Student: How does an antibody grip a site where small and greasy strand residues lie beside loops rich in carboxylates? The target is the protein export ATPase SecA from Alphaproteobacteria, possibly just one domain, and the binder is an Fv.

Target: MCKGQAVATALISDDDRTRVTRFDFAPGSETGWHVHEYDYVIVTLTDCSMKMREPGDVEKETLIPAGTVYRRDKGIEHNVINAGASQMSFVEIELLE

Starting Fv: VH: QVQLQQSGPRLVRPSQTLSLTCAISGDSVSNGNYAWSWIRQSPSRGLEWLGRTIVGRYPLNYYAVSVKSRITVNPDTSRNQFTLQLNSVTPEDTALYYCARGIWHLLRVYGFDYWGQGTLVTVSS VL: QSALTQPASVSGSPGQSITISCTGTSSDYKHLAGVSWYQQHPDKAPKVLLYDVNKRPSGVSSRFSGSKSGNTASLTISGLQAEDQADYHCSSYDKRLRIVFGGGTKLTVL

Predicted structure:
């Protein structure tokens, strides 16, 4: 069975300062490799059991409770994977300026 | 091998609706790795992306600002095709219309790897 | 005017290398993301040469290569051949994830 791709849903797409996307991950599904074009904020909607793969064969796992908010800088390249047994969901708020 | 075959009228009167169809062989309109687009070309505006559809993703459709009030792009999974409806046309809508398959990842289209043959549509009285 | 600026024309002789630029000129294209390049011969549909800056689909000659620096992407054609005479278009997505094309470049092989 091939790994599934996370489902991205555009929540705000017409604002000059933000781009807001909801991501929904079935167990084992993943974003695929991508580079973040803008600084961004993550707001978790569920408990998130994340596995993150990064360049150089780096792999990180973390458990982030629902309702957690954190910020990351643009330029991060990774693949984000739902390592849990349940759906994982979060909102990504990109800061376009 | 993927092929996109276009059909539809070549002459449309002002204020009417332009309707075109793109039939897909060698792939499925429901393939979630691709978005299905309409693109037009004219001497005055060059290539102009009009919009796309992607089955099984939200939002299903997304359109260029210049036409978003007049355009609908619909997938037809039973016939493995997708359509363009452009309402209230004027002579400025005269162009060569293409359908194209777009490489899709995380709401982004990274390029159009297969194109239909093109349909020259003239809008004139 | 197109939000992606290309030179209107370029020329070269057989065997030379040439480069066609594609520059984002508005705030919507400062990052110039997801750049793709198309070759179009007269009366033909565009054909993809490169997508996502430098990825070459199967069946496209290795003479075509791509790069990006800042808000400018470049298509390089090495070992120029007569059949390379065509129009060349770049495309990118903007910060609203809509697609735009450059104005096109006519390549003449002398």
């Amino acid at each position: 069975m091939c790994k599934g791709q996370a489902v991205a849903t555009a929540l705000i797409s017409d604002d000059d300062r933000t781009r807001v996307t909801r991501f929904d991950f079935a167990p084992g599904s993943e974003t695929g490799w991508h580079v973040h074009e803008y600084d961004y904020v993550i707001v978790t909607l569920t408990d998130c059991s994340m596995k993150m793969r990064e360049p150089g064969d780096v792999e990180k796992e973390t458990l982030i409770p629902a309702g957690t908010v954190y910020r990351r800088d643009k330029g991060i390249e990774h693949n984000v994977i739902n390592a849990g047994a349940s759906q994982m969901s979060f909102v990504e708020i990109e800061l376009l300026e | 091998q993927v092929q996109l075959q276009q059909s539809g009228p070549r002459l449309v009167r002002p204020s009417q609706t332009l309707s075109l169809t793109c039939a897909i062989s060698g792939d499925s309109v429901s393939n979630g790795n691709y978005a299905w687009s309409w693109i037009r070309q004219s001497p005055s505006r060059g290539l102009e992306w009009l919009g796309r559809t992607i089955v099984g993703r939200y939002p299903l459709n997304y359109y260029a600002v210049s036409v978003k009030s007049r355009i609908t792009v619909n997938p037809d999974t039973s016939r493995n095709q997708f359509t363009l409806q452009l309402n209230s046309v004027t002579p400025e809508d005269t162009a060569l219309y293409y359908c194209a398959r777009g490489i899709w990842h995380l709401l982004r289209v990274y390029g159009f790897d297969y194109w239909g043959q093109g349909t020259l549509v003239t809008v004139s009285s | 005017q197109s939000a992606l600026t290309q030179p209107a024309s370029v020329s070269g002789s057989p065997g030379q290398s040439i480069t066609i630029s594609c520059t984002g000129t508005s705030s919507d294209y400062k990052h110039l993301a997801g750049v793709s390049w198309y070759q179009q011969h007269p009366d033909k549909a565009p054909k993809v040469l490169l997508y996502d800056v430098n990825k070459r689909p199967s069946g496209v000659s290795s003479r075509f290569s791509g790069s990006k620096s800042g808000n400018t992407a470049s298509l390089t054609i090495s070992g120029l051949q007569a059949e390379d005479q065509a129009d060349y278009h770049c495309s990118s997505y903007d910060k609203r994830l809509r697609i735009v094309f450059g104005g096109g470049t006519k390549l003449t092989v002398l």

Tutor: It has to match both shape and charge. Every structure and binding change here is computed from modelled interfaces, not measured. Numbering runs sequentially along each chain, without an antibody scheme.

Student: What does light A33F do?

Tutor: The modelled interface improves, and this variant becomes the parent. In CDR-L1, Ala33 only grazes target Glu37, whereas phenylalanine rests against Glu37 and Tyr38, probably filling unused space.

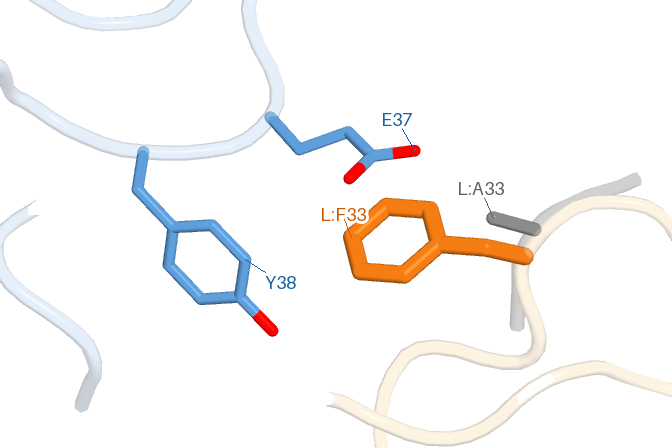
Light A33F beside target Glu37 and Tyr38, with the old side chain gray, the new one orange and target residues blue. In every panel, a dashed line is a polar contact in that particular model; the text counts only contacts that most of the models share.

Student: And light Y29F, in the same loop?

Tutor: It is predicted to be advantageous and is kept. Neither ring touches the target steadily. Light Lys95 gains a hydrogen bond to the backbone of target Glu97, so the benefit may be indirect.

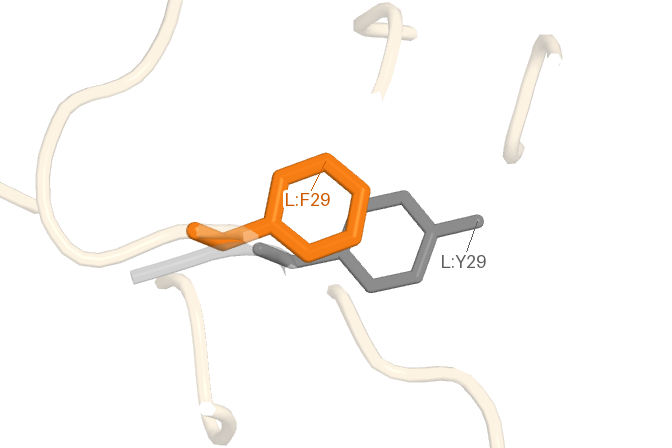
Light Y29F, with no target residue close enough to draw.

Student: What about light Y93R?

Tutor: It underperforms in silico, so the parent stays. Tyr93 in CDR-L3 lies against target Glu37 and hydrogen-bonds to it. Arginine makes a salt bridge instead, but heavy Leu107 loses target Thr21 and light Lys95 loses its new bond, which may outweigh the charge pairing.

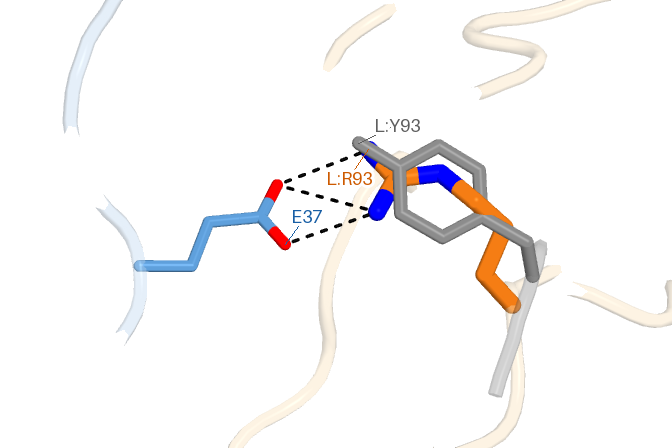
Light Y93R beside target Glu37.

Student: How does heavy N33V fare?

Tutor: It is predicted to be severely damaging. Asn33 in CDR-H1 has no steady target contact, yet the variant cannot be placed reliably. The contacts don't explain this.

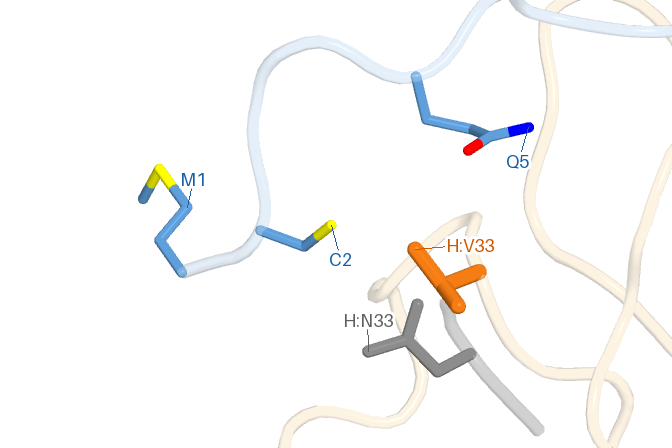
Heavy N33V near target Met1, Cys2 and Gln5.

Student: What about heavy Y58E+W104L?

Tutor: The pair outperforms the parent in silico and replaces it. Tyr58 in CDR-H2 leans on target Thr9, while glutamate has no lasting contact, nor does either residue at CDR-H3 position 104. Heavy Leu107 also loses target Thr21. The contacts leave the gain unexplained, and neither swap can be credited alone.

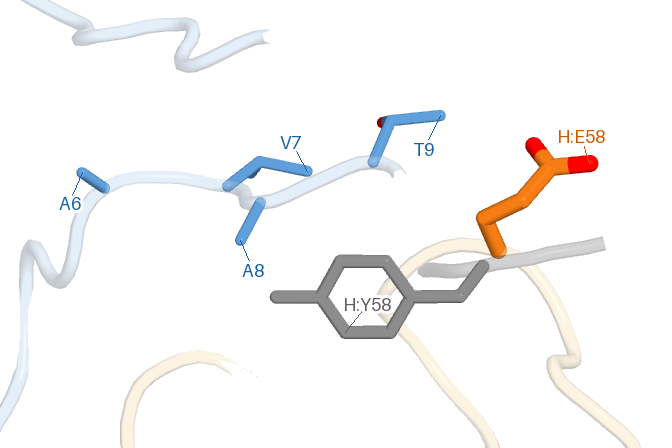
Heavy Y58E beside target Ala6, Val7, Ala8 and Thr9.

Student: And heavy H105R+L107P, in CDR-H3?

Tutor: The modelled interface deteriorates sharply. In the parent, His105 hydrogen-bonds to the backbone of target Thr31 and sits against Gly32, while Leu107 covers target Ala8 and Ala10. The variant has no trustworthy bound arrangement. Arginine may fit poorly, or proline may distort the loop.

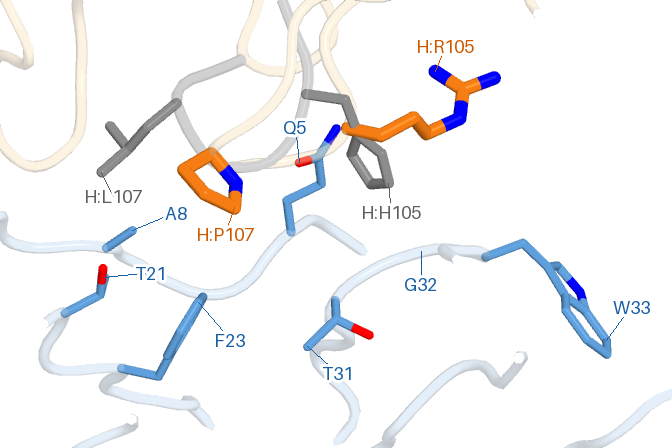
Heavy H105R+L107P with target residues including Ala8, Thr31 and Gly32.

Student: What does light Y93R do on the current parent?

Tutor: Here it is predicted to be tolerated, with no gain, and isn't kept. Arginine again trades tyrosine's contacts for a salt bridge to target Glu37, now near the like charge of target Arg19. Heavy Leu106 gains target Phe23, but heavy Lys68 and Arg108 lose their bridges to target Asp14 and Glu94, respectively. A swap's effect can depend on its background.

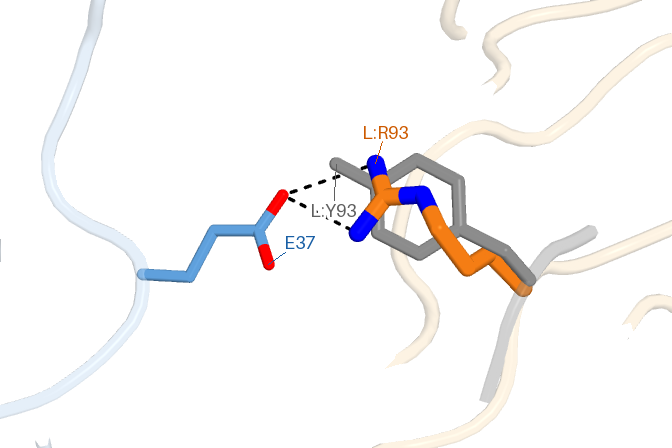
Light Y93R next to target Glu37.

Student: What happens with heavy L106G + light F33H?

Tutor: This is expected to be a much weaker binder. Heavy Leu106 nestles against target Thr31 and His34, whereas glycine merely brushes Gln5, Ala8 and Phe23. Light His33 keeps target Glu37 but loses Tyr38. Lost packing at either position probably outweighs new hydrogen bonds from heavy Asn33 to target Gln5 and from heavy Tyr62 to the target's Ser13 backbone.

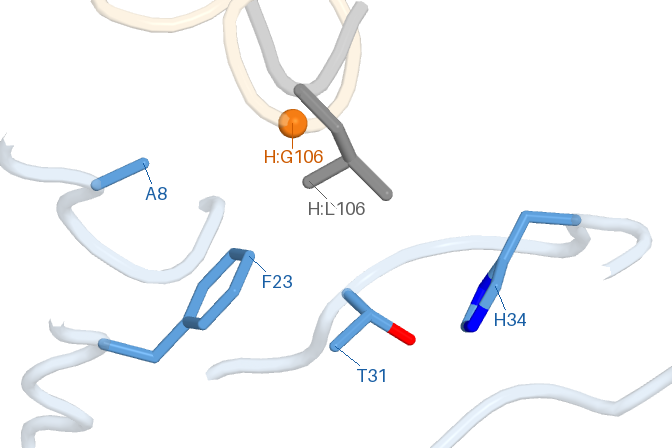
Heavy L106G among target Ala8, Phe23, Thr31 and His34.

Student: And heavy L107Y alone?

Tutor: The modelled interaction gets far weaker. Tyrosine keeps leucine's contacts with target Ala8 and Ala10, hydrogen-bonds to their backbones and reaches Thr9. Elsewhere, light Arg96 gains a bond to the target's Asp15 backbone, but heavy Leu106 shifts from target Thr31 to Phe23, and light Phe33 loses target Tyr38. The larger ring may unsettle the surrounding fit despite its added contacts.

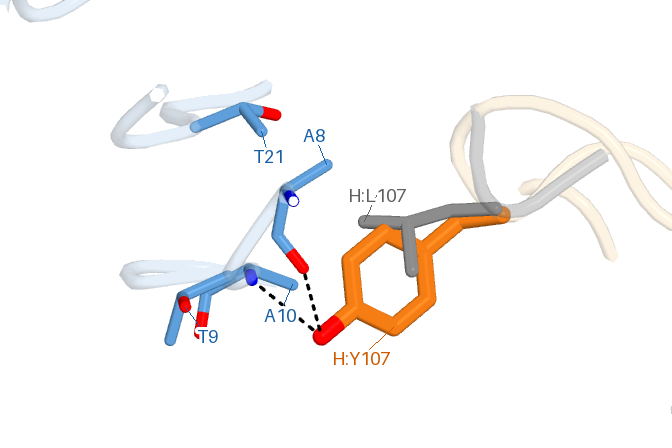
Heavy L107Y beside target Ala8, Thr9, Ala10 and Thr21.

Student: How about heavy N31F+L107I?

Tutor: It underperforms badly in silico. CDR-H1 position 31 has no stable contact before or after. Ile107 holds target Ala8 but loses Ala10, while heavy Arg57 and Leu106 pick up target Val7 and Phe23. Branching nearer the backbone may suit this strand poorly, though Phe31 could share the blame.

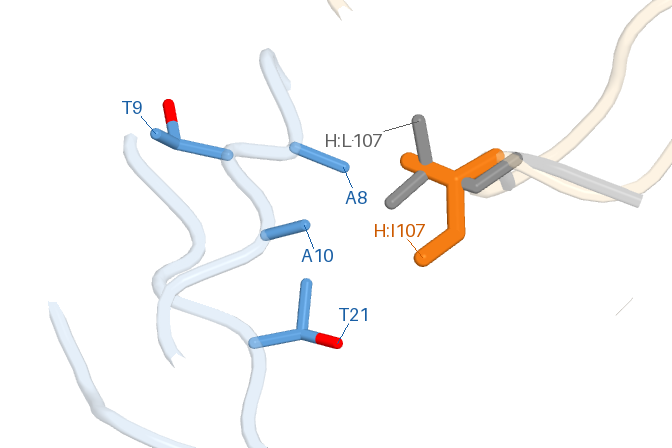
Heavy L107I beside target Ala8, Thr9, Ala10 and Thr21.

Student: What of light Y93A+L97V?

Tutor: The pair is predicted to be very damaging. Ala93 gives up tyrosine's hydrogen bond and packing with target Glu37, while Val97 still touches target Arg19, as leucine does. That points toward position 93 without isolating it.

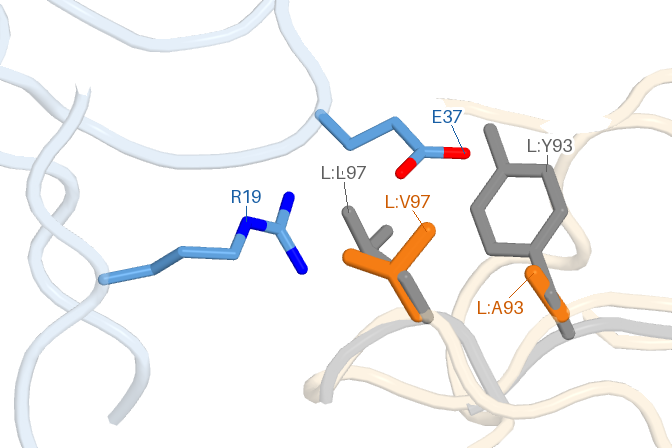
Light Y93A+L97V with target Arg19 and Glu37.

Student: And heavy L60E?

Tutor: The modelled interaction is essentially unchanged, so the parent stays. Leu60 in CDR-H2 only skims target Ala10, and glutamate finds no steady partner, so there seems little to lose or gain.

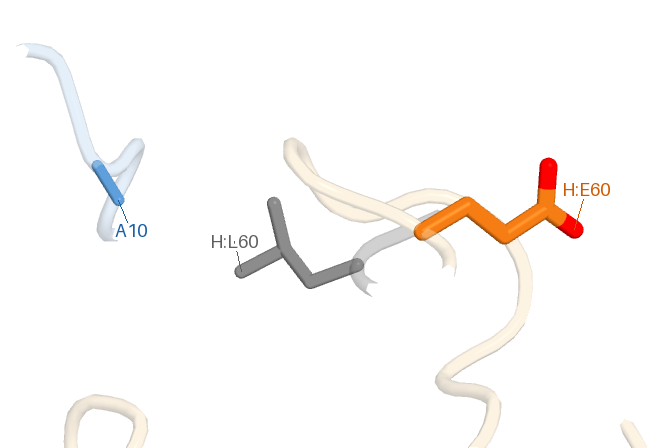
Heavy L60E near target Ala10.

Student: What does light R96Y do?

Tutor: The modelled interface deteriorates greatly. Arg96 in CDR-L3 lies along target Asp14 and forms salt bridges with Asp14 and Asp16. With tyrosine, the binding geometry becomes uncertain, plausibly because a neutral ring cannot complement that acidic loop.

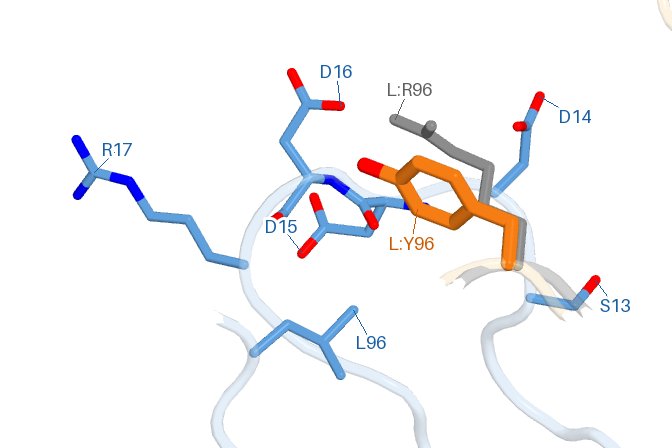
Light R96Y laid onto the parent's pose, with target residues including Asp14, Asp15 and Asp16.

Student: And heavy N33L+R108W?

Tutor: A far weaker binder is expected. In the parent, Asn33 just brushes target Gln5, and Arg108 bridges target Glu37 and Glu94 despite the target's nearby Arg19. The variant has no dependable placement. Losing those bridges is a plausible cause, but N33V alone is also predicted to be very damaging, so either swap could be responsible.

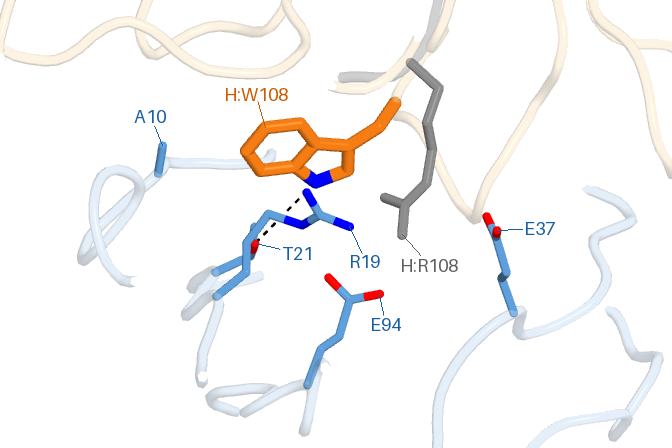
Heavy R108W with target residues including Arg19, Glu37 and Glu94.

Student: What about heavy E58Y+L106I?

Tutor: The modelled interaction gets weaker. Tyr58 regains target Thr9, Ile106 keeps target His34 but exchanges Thr31 for Phe23, and heavy Tyr62 gains a hydrogen bond to the target's Ser13 backbone. The cost could come from altered packing, from removing Glu58, or both.

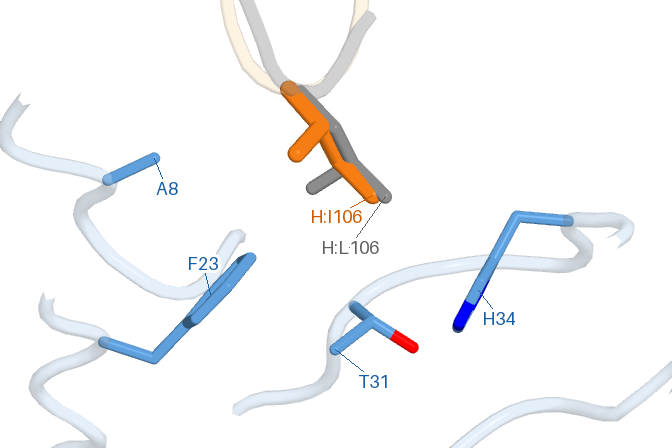
Heavy L106I among target Ala8, Phe23, Thr31 and His34.

Student: Which design comes out best overall?

Tutor: The one carrying light A33F+Y29F and heavy Y58E+W104L. It is expected to be a much stronger binder than the start, and its interface is confidently predicted.

Best design: VH: QVQLQQSGPRLVRPSQTLSLTCAISGDSVSNGNYAWSWIRQSPSRGLEWLGRTIVGREPLNYYAVSVKSRITVNPDTSRNQFTLQLNSVTPEDTALYYCARGILHLLRVYGFDYWGQGTLVTVSS VL: QSALTQPASVSGSPGQSITISCTGTSSDFKHLFGVSWYQQHPDKAPKVLLYDVNKRPSGVSSRFSGSKSGNTASLTISGLQAEDQADYHCSSYDKRLRIVFGGGTKLTVL

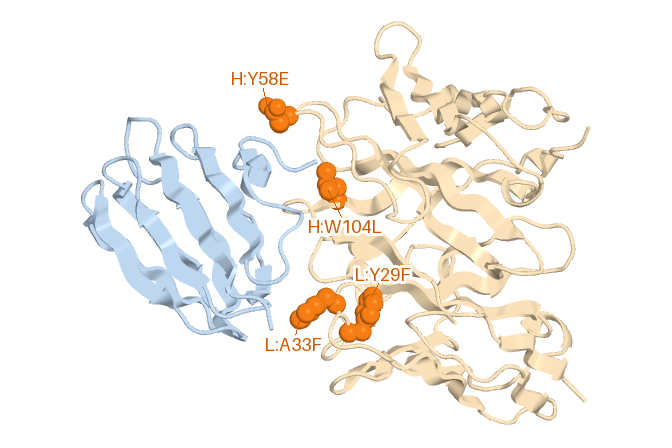
The whole final complex, with the target pale blue, the binder pale orange and side chains that differ from the start as orange spheres.

Student: So what does this target want from a binder?

Tutor: The predictions favor snug packing flanked by positive charge. In the heavy chain, that means His105 bonding to the target's Thr31 backbone, Leu106 against target Thr31 and His34, Leu107 over target Ala8 and Ala10, and Arg108 pairing with target Glu37 and Glu94. Of these, only position 107 is varied alone.

In the light chain, they favor aromatic Phe33 and Tyr93 around target Glu37, Leu97 against target Arg19, and Arg96 facing target Asp14 and Asp16. Light Lys95, light Arg98 and heavy framework Lys68 meet the same acidic loop.

They argue against putting a neutral ring at light 96, enlarging heavy Leu107 to tyrosine, stripping side chains from heavy 106 or light 93, and making heavy Asn33 hydrophobic, even though it hardly meets the target.